The target is a DsrE family protein, with this sequence: MSEQNKIAVVIYEPASGDISRVYRGLKTAAEFVEAGDDVAIVFDGSGVEALAALTDTSNPLHALLTSLKDDVRGACAYCATGHKVKDQLVAGGWPLLDQAAGEASIRDLVNEGRQVLNY

The starting binder is a nanobody, numbered sequentially along its chain: EVQLVESGGGVVQPGRSLRLSCAASGFDFSVRIMHWVRQAPGKGLEWIGNISYSGRTNYNPSLKSLVTISRDDSTNTLYLQMNSLRAEDTAIYYCAKKKPGGTADIGNPEGFYWGKGTLVTVSS

Backbone model:
């Protein structure tokens, strides 16, 4: 088995905030994916809004998101409800994560042996 | 529905070359990473390598000199070129695609869609 990095890219930045931070998170994920590494992307907290915004085909980051679709693990379920994007994310086919009492489990990512990169 | 169908296997003499194909359907092949994996008799899965939608390849270091992965997005076809084949290259060869949200580690095969494989036997 080759040496393979295992990483998680967790995006907290909302689309209404610094879109460059969302871009950097997705581009970093893409760099690891292109190198053959094991990547999991999670949208947590306000980042669920970024995923919802990027699902719009007119968003300039939509193509980048689409290329990483298989590497997106999902979005925090509790956060998607609280940020009022749940229906939009479900309609877009994005998994909602609830392993931590209704929320995405960052601990699961660490238990998988992943380095966690926050954006 | 994702479908992967390998072909091109058979019996070959040591030292010869062989090219395997994998016909893909049910997803947008042109924007997805594809993998080759093999399983020798009585052995576990051995990752051969992958190819990204940009054409970048990553190989198992132990096989790197023996194999070349390529893709043709116009026909949704993945290729594995194998050279200077040896008896230890006898295996079932699979193409694979990672499931959405799954791990890219073949130690967890349920994280992938698999073809049914094509058998390569290297024998005099």
């Amino acid at each position: 088995m080759s040496e393979q990095n295992k990483i998680a890219v967790v995006i907290y930045e909302p689309a209404s905030g610094d879109i460059s931070r969302v871009y950097r998170g997705l581009k970093t994920a893409a760099e690891f994916v292109e190198a053959g590494d094991d990547v999991a992307i999670v949208f947590d907290g306000s980042g669920v809004e970024a995923l919802a915004a990027l699902t719009d085909t007119s968003n300039p980051l939509h193509a980048l998101l689409t290329s990483l679709k298989d590497d997106v693990r999902g979005a925090c379920a509790y956060c998607a409800t609280g940020h009022k994007v749940k229906d939009q994310l479900v309609a877009g086919g994005w998994p909602l994560l609830d392993q931590a009492a209704g929320e995405a489990s960052i601990r699961d990512l660490v238990n998988e042996g992943r380095q966690v990169l926050n954006y | 529905e994702v479908q992967l169908v390998e072909s091109g296997g058979g019996v070959v003499q040591p030292g010869r070359s062989l090219r395997l194909s994998c016909a893909a359907s049910g997803f947008d092949f042109s924007v997805r990473i594809m993998h080759w994996v093999r399983q020798a008799p009585g052995k576990g899965l051995e990752w051969i390598g992958n190819i990204s939608y940009s054409g970048r390849t990553n190989y198992n270091p132990s096989l790197k000199s023996l194999v070349t992965i390529s893709r043709d997005d116009s026909t949704n076809t993945l290729y594995l070129q194998m050279n200077s084949l040896r008896a230890e290259d006898t295996a079932i060869y699979y193409c694979a695609k990672k499931k959405p949200g799954g791990t890219a580690d073949i130690g967890n095969p349920e994280g992938f869609y698999w073809g049914k494989g094509t058998l390569v036997t290297v024998s005099s």

Every structure and binding effect described here is a computational prediction, not a measurement.

Could A to L at position 104 boost the binder's predicted affinity? This CDR3 alanine rests against target D38, and its backbone hydrogen-bonds to target Q4 and D38.

Result: No, binding likely stays level, and the starting sequence remains the working design. Leucine keeps both D38 contacts but loses the Q4 bond, and binder K98 stops packing against target D70. The larger side chain finds no new partner.

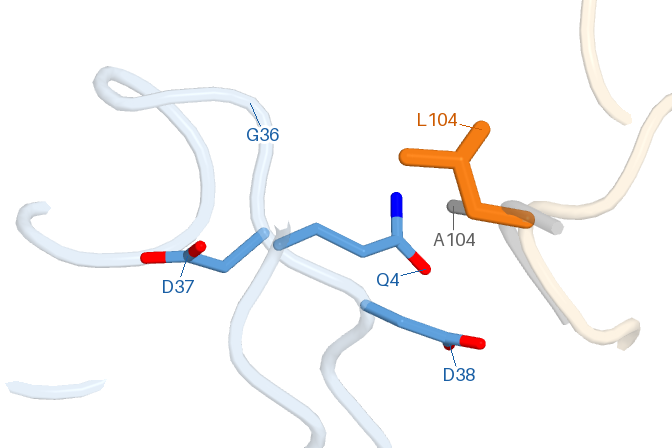
A to L at position 104 beside target Q4 and D38, with the old side chain gray, the new one orange and target residues blue. In every panel, a dashed line is a polar contact in that particular model; the text goes by what most predictions agree on, which may be fewer bonds.

How is the computed favourability of binding affected by R to D at position 32? This CDR1 arginine forms a salt bridge with target D70 and a hydrogen bond to the backbone of target T66.

Result: It falls sharply, and the mutation is discarded. No reliable bound arrangement emerges. Aspartate probably replaces attraction to D70 with repulsion, and its side chain cannot donate the hydrogen bond.

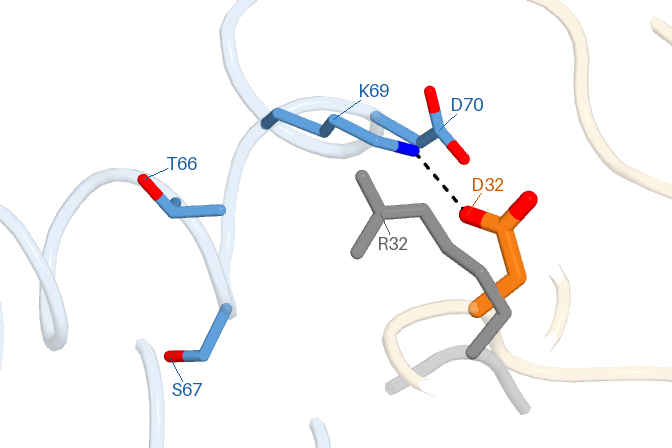
R to D at position 32, near target T66 and D70.

Is a variant with Y to F at position 53, P to Q at position 100 and N to R at position 108 predicted to be stronger, weaker or unchanged? Binder Y53, in CDR2, lies against target S67. In CDR3, P100 leans on target D70, while N108 has no lasting contact.

Result: A stronger predicted binder, which becomes the working design. F53 still meets S67, and R108 stays unengaged. Q100 lies along target K69 and D70 and hydrogen-bonds to the backbone of target V72. Glutamine's long, polar side chain is a plausible source of the gain, though the three mutations are not tested separately.

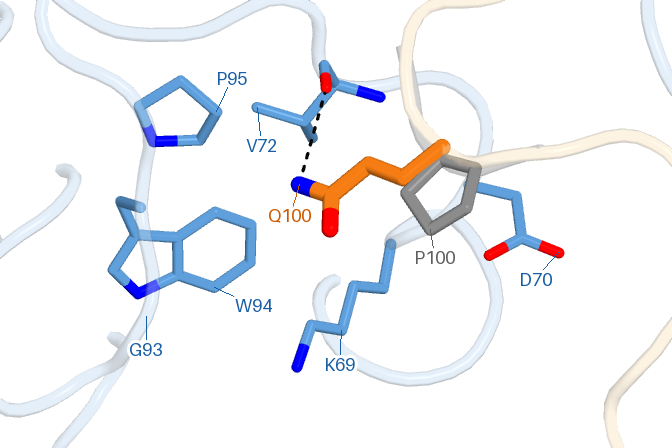
P to Q at position 100, with target K69, D70 and V72.

Does a variant with V to T at position 31, S to N at position 54 and R to N at position 56 outperform the working design in predicted binding? Binder V31, in CDR1, only grazes target S67. In CDR2, S54 hydrogen-bonds to target E34, while R56 bonds to that residue's backbone and rests against target E34 and A35.

Result: No, they perform alike, so none of these mutations is kept. T31 settles against target T66, N54 hardly reaches E34, and N56 hydrogen-bonds to E34 without arginine's packing. Gains and losses may cancel.

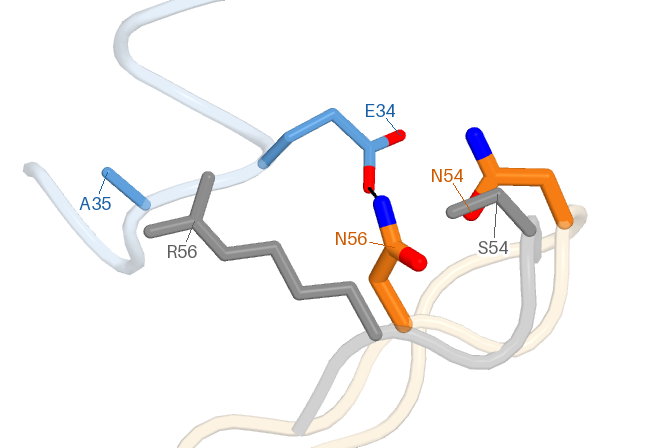
S to N at position 54 and R to N at position 56, beside target E34 and A35.

Could V to I at position 31, on its own, raise the predicted affinity? The valine makes only glancing contact with target S67.

Result: Yes, the prediction improves, and I31 joins the working design. Isoleucine packs against target T66. Its extra carbon probably lets it cover more of this helix surface without burying a polar group.

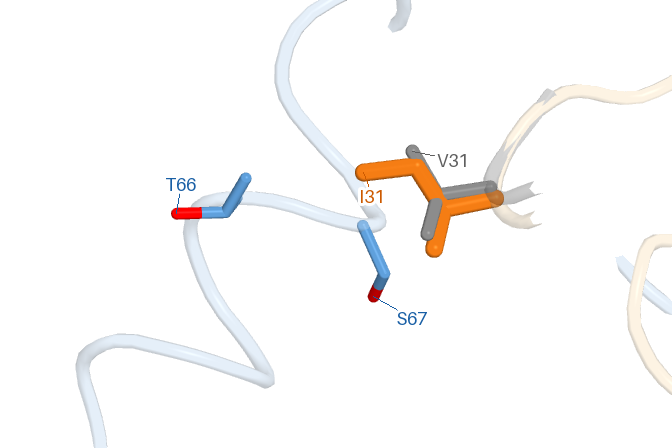
V to I at position 31, beside target T66 and S67.

What happens to the computed favourability of binding with S to A at position 54, K to E at position 97 and T to A at position 103? Binder S54 hydrogen-bonds to target E34. In CDR3, K97 pairs with the charge of target D70, and T103 brushes target D38 and R114.

Result: It drops steeply, and the variant is set aside. The binder can no longer be placed with confidence. A glutamate facing D70 could repel it, and alanine has no hydroxyl to offer E34, but no one mutation can be singled out.

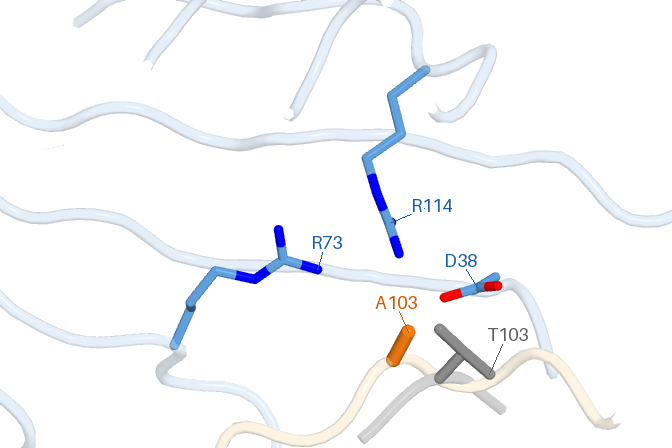
T to A at position 103, near target D38, R73 and R114.

Which bin fits the prediction for I to V at position 31, S to T at position 54 and Q to M at position 100: stronger, weaker or no change? Binder I31 contacts target T66, and S54 bonds to target E34. Binder Q100 lies along target K69 and D70 and bonds to the V72 backbone.

Result: A much weaker predicted binder, so the working design stands. T54 preserves the E34 bond, but V31 only skims target S67. M100 packs against target K69, D70, W94 and P95, yet cannot make the V72 bond. The broader nonpolar contact apparently fails to repay the combined losses.

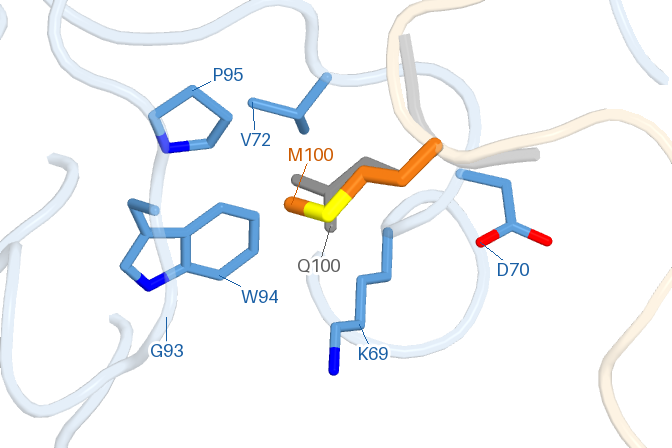
Q to M at position 100, among target K69, D70, V72, W94 and P95.

Is a variant with F to Y at position 53, G to R at position 102 and A to L at position 104 expected to outbind the working design? Binder F53 rests on target S67, and G102 in CDR3 has no steady partner. Binder A104 touches target D38 and makes backbone bonds to target Q4 and D38.

Result: Yes, by a wide predicted margin, and all three mutations carry forward. The hydroxyl of Y53 adds a hydrogen bond to S67, R102 finds no steady partner, and L104 keeps alanine's contacts. Binder I33 loses its packing with target V33, as do binder R32 and K98 with target D70. The new bond may help, but the contacts do not readily explain so large a gain.

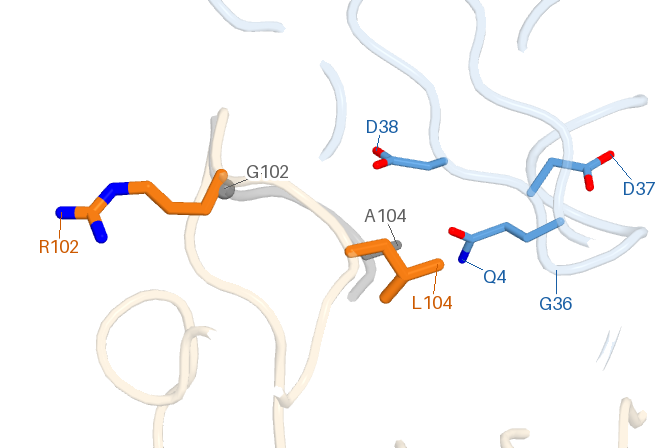
G to R at position 102 and A to L at position 104, with target Q4 and D38.

Could Q to K at position 100 strengthen predicted binding? In the current working design, this glutamine nestles against target K69, D70 and P95 and hydrogen-bonds to the V72 backbone.

Result: No, predicted binding is far weaker, and Q100 stays. There is no dependable model of the complex. Lysine has similar reach, but it replaces a neutral amide with a positive charge that may sit poorly beside target K69.

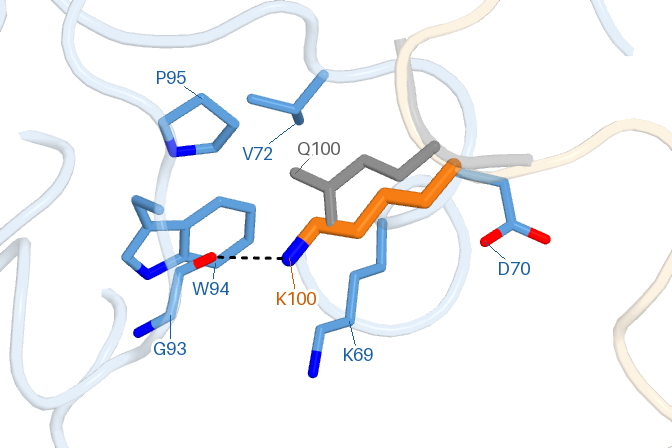
Q to K at position 100, near target K69, D70, V72 and P95.

How does Q to N at position 100 affect the computed favourability of binding? This shortens by one carbon the side chain that spans target K69, D70 and P95 and bonds to V72.

Result: It goes far down, with no trustworthy placement of the binder, and glutamine is retained. Asparagine may hold its amide too far from V72. That is at best a partial explanation, since the starting proline gives a modelled complex without that bond.

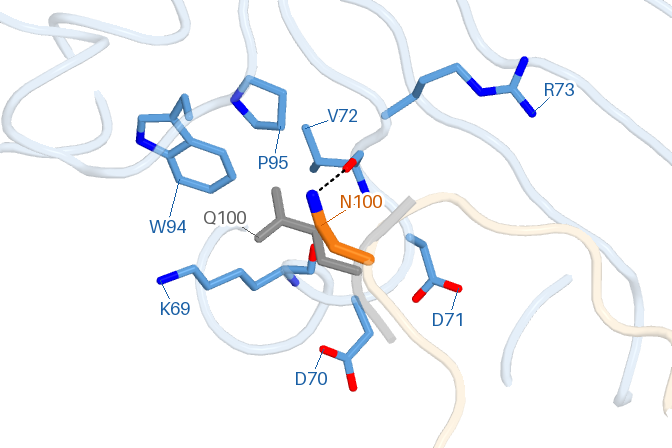
Q to N at position 100, near target K69, D70, V72 and P95.

Stronger, weaker or unchanged: what is predicted for I to L at position 31, Y to W at position 53 and G to L at position 101? Binder I31 meets target T66, and Y53 both touches and bonds to target S67. Binder G101, in CDR3, shares a backbone-to-backbone hydrogen bond with target D70.

Result: Much weaker in the prediction, and the variant is dropped. No convincing complex forms. Added bulk at 53 or 101 could crowd the interface, and leucine's different branching at 31 could also matter, but these effects cannot be separated.

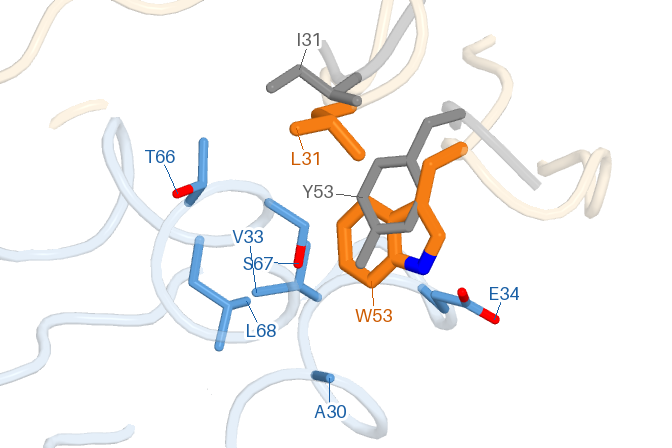
I to L at position 31 and Y to W at position 53, near target E34, T66 and S67.

Does the variant with K to R at position 98 beat the working design in predicted binding? This CDR3 lysine hydrogen-bonds to the backbone of target D70.

Result: No, it is predicted to underperform, so K98 remains. Arginine keeps that bond and adds both packing and a salt bridge with target D71. These contacts do not explain the decline, a reminder that an extra charge pair need not improve a design.

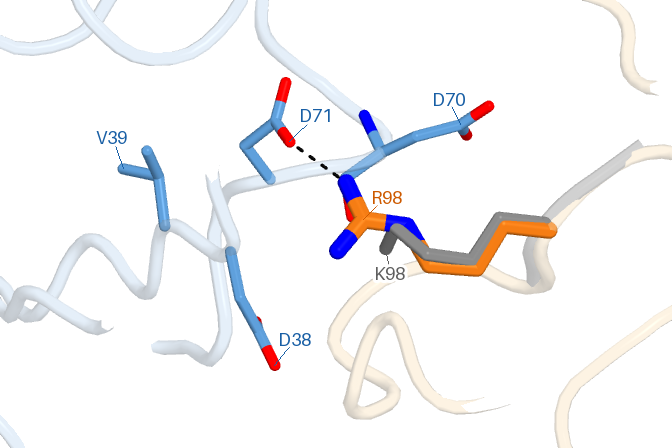
K to R at position 98, beside target D70 and D71.

Could I to V at position 31, Q to M at position 100 and L to A at position 104 together boost the expected affinity? Binder I31 rests on target T66, while Q100 contacts target K69, D70 and P95 and bonds to V72. Binder L104 touches target D38, with backbone bonds to target Q4 and D38.

Result: No, expected affinity falls greatly, and nothing carries forward. V31 only brushes target T66 and S67, M100 gains target W94 but loses the V72 bond, and A104 keeps leucine's contacts. Binder R32 and I33 recover their packing, and K98 forms a salt bridge with target D71. The recurring pair of V31 and M100 is a reasonable suspect, though not a proven cause.

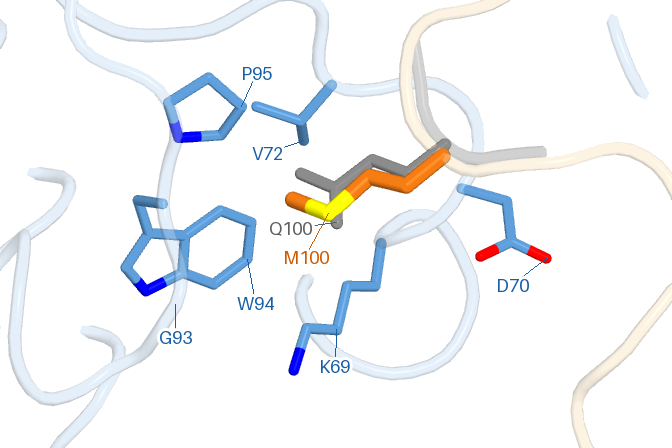
Q to M at position 100, with target K69, D70, W94 and P95.

How does the computed favourability of binding respond to N to H at position 50, Y to H at position 53 and L to F at position 104? Binder N50, in CDR2, just reaches target G36, and Y53 packs and bonds with target S67. Binder L104 lies on target D38, with backbone bonds to target Q4 and D38.

Result: It declines sharply, leaving the working design unchanged. H50 makes only faint contact with target V33, E34 and G36, as does H53 with target E34 and S67. F104 adds packing against G36 but loses the Q4 bond. Loosening the hold on S67 and Q4 may outweigh what the new rings offer.

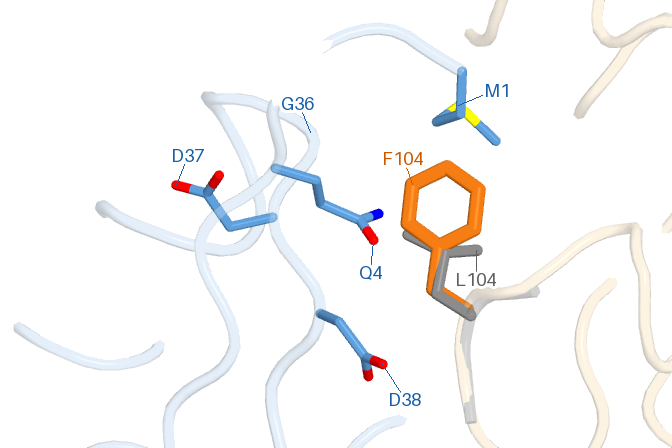
L to F at position 104, beside target Q4, G36 and D38.

Should I to S at position 31, Q to A at position 100 and L to S at position 104 be sorted as a predicted gain, a loss or no change? The old residues engage, respectively, target T66; target K69, D70, V72 and P95; and target Q4 and D38.

Result: A large predicted loss, and the variant is not kept. S31 scarcely meets target S67, and A100 retains only the D70 packing. S104 still bonds to Q4 and D38, while binder T103 gains a hydrogen bond to target D38 and binder K98 a salt bridge with target D71. These polar additions seemingly cannot replace the lost packing and V72 bond.

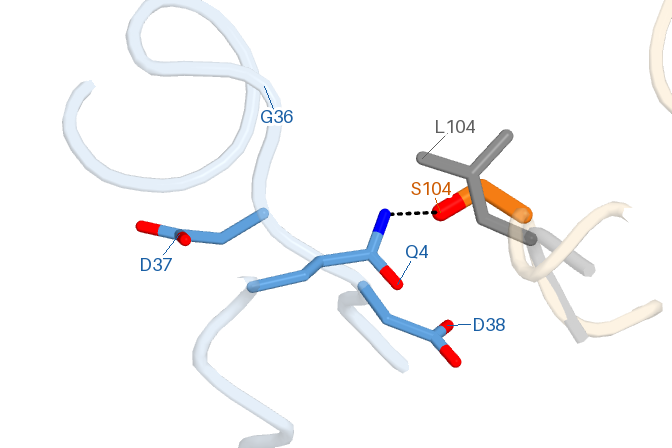
L to S at position 104, beside target Q4 and D38.

Does a variant with N to W at position 58, K to N at position 98 and Q to Y at position 100 surpass the working design in modelled binding? Binder N58, in CDR2, touches target A35 and bonds to the E34 backbone. Binder K98 and Q100 bond to the backbones of target D70 and V72, respectively, with Q100 also packing nearby.

Result: No, modelled binding falls far short, and the mutations are discarded. The binder's position becomes uncertain. All three replaced residues bond to the target's backbone, so disturbing them together while adding bulky rings probably spoils the fit.

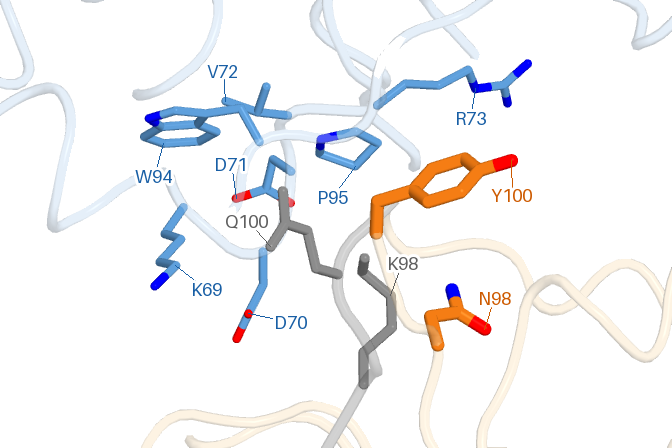
K to N at position 98 and Q to Y at position 100, near target D70, D71 and V72.

Could G to H at position 101 improve the predicted affinity? The glycine's contact is a hydrogen bond between its backbone and that of target D70.

Result: No, predicted affinity is much lower, and G101 stays. Histidine keeps that bond, touches target P95 and bonds to the backbone of target V72. However, binder Q100 loses its own V72 bond, Y53 its bond to target S67, and L104 its bond to target D38. Accommodating a side chain here appears to shift contacts across the interface.

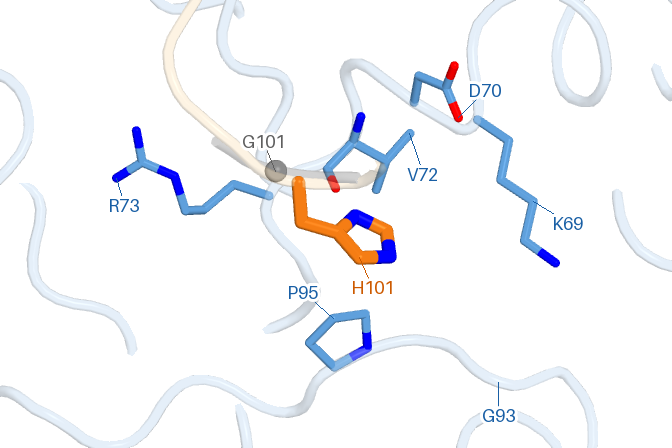
G to H at position 101, among target D70, V72 and P95.

How is the computed favourability of binding affected by R to H at position 32, S to R at position 52 and L to A at position 104? Binder R32 pairs with target D70 and bonds to the T66 backbone, and S52 in CDR2 hydrogen-bonds to target E34. Binder L104 engages target Q4 and D38.

Result: It goes down steeply, and the working design is kept. No credible bound structure is found. Histidine is shorter than arginine and mostly neutral, so it probably forfeits the salt bridge, while arginine may be too large for position 52. Their individual shares are unknown.

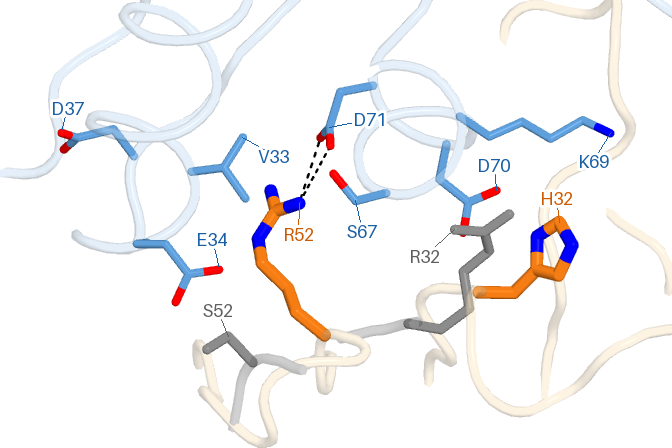
R to H at position 32 and S to R at position 52, near target E34 and D70.

The best design overall has a confidently modelled interface and is predicted to bind far better than the start: EVQLVESGGGVVQPGRSLRLSCAASGFDFSIRIMHWVRQAPGKGLEWIGNISYSGRTNYNPSLKSLVTISRDDSTNTLYLQMNSLRAEDTAIYYCAKKKQGRTLDIGRPEGFYWGKGTLVTVSS

It carries V to I at position 31, P to Q at position 100, G to R at position 102, A to L at position 104 and N to R at position 108. Position 53 is back to its original tyrosine.

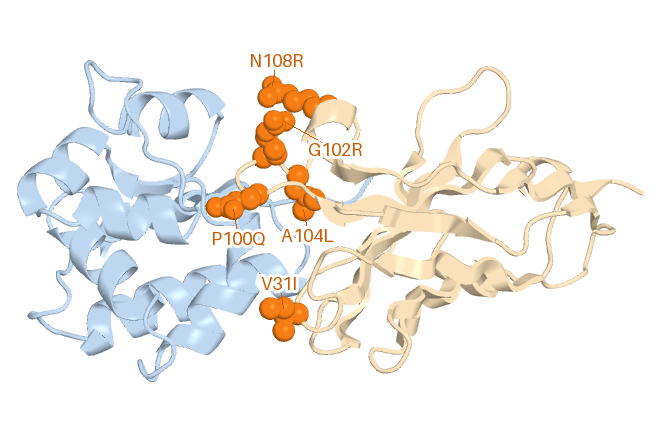
The whole final complex, with the target pale blue, the binder pale orange and side chains that differ from the start as orange spheres.

Against this target, the predictions favour positive charge and backbone hydrogen bonds around target D70. Binder R32 and K97 supply the salt bridges, while K98 and G101 bond to its backbone. A second acidic site, target E34, takes hydrogen bonds from binder S52, S54, R56 and N58, with some apparent room for other polar residues at 54 and 56.

The predictions also favour isoleucine at 31 to pack against target T66, tyrosine at 53 to both touch and bond to target S67, and glutamine's long, neutral amide at 100 to reach the backbone of target V72. Position 104 holds target Q4 and D38 largely through its backbone, and leucine there shows no benefit alone. Binder R102 and R108 arrive in improved variants but make no steady contacts, so their roles remain uncertain.

The changes to avoid, by these predictions, are acidic residues facing target D70, replacements for Q100, bulk at 101 and arginine at 98. Added contacts are no guarantee of a gain, especially when they displace existing hydrogen bonds.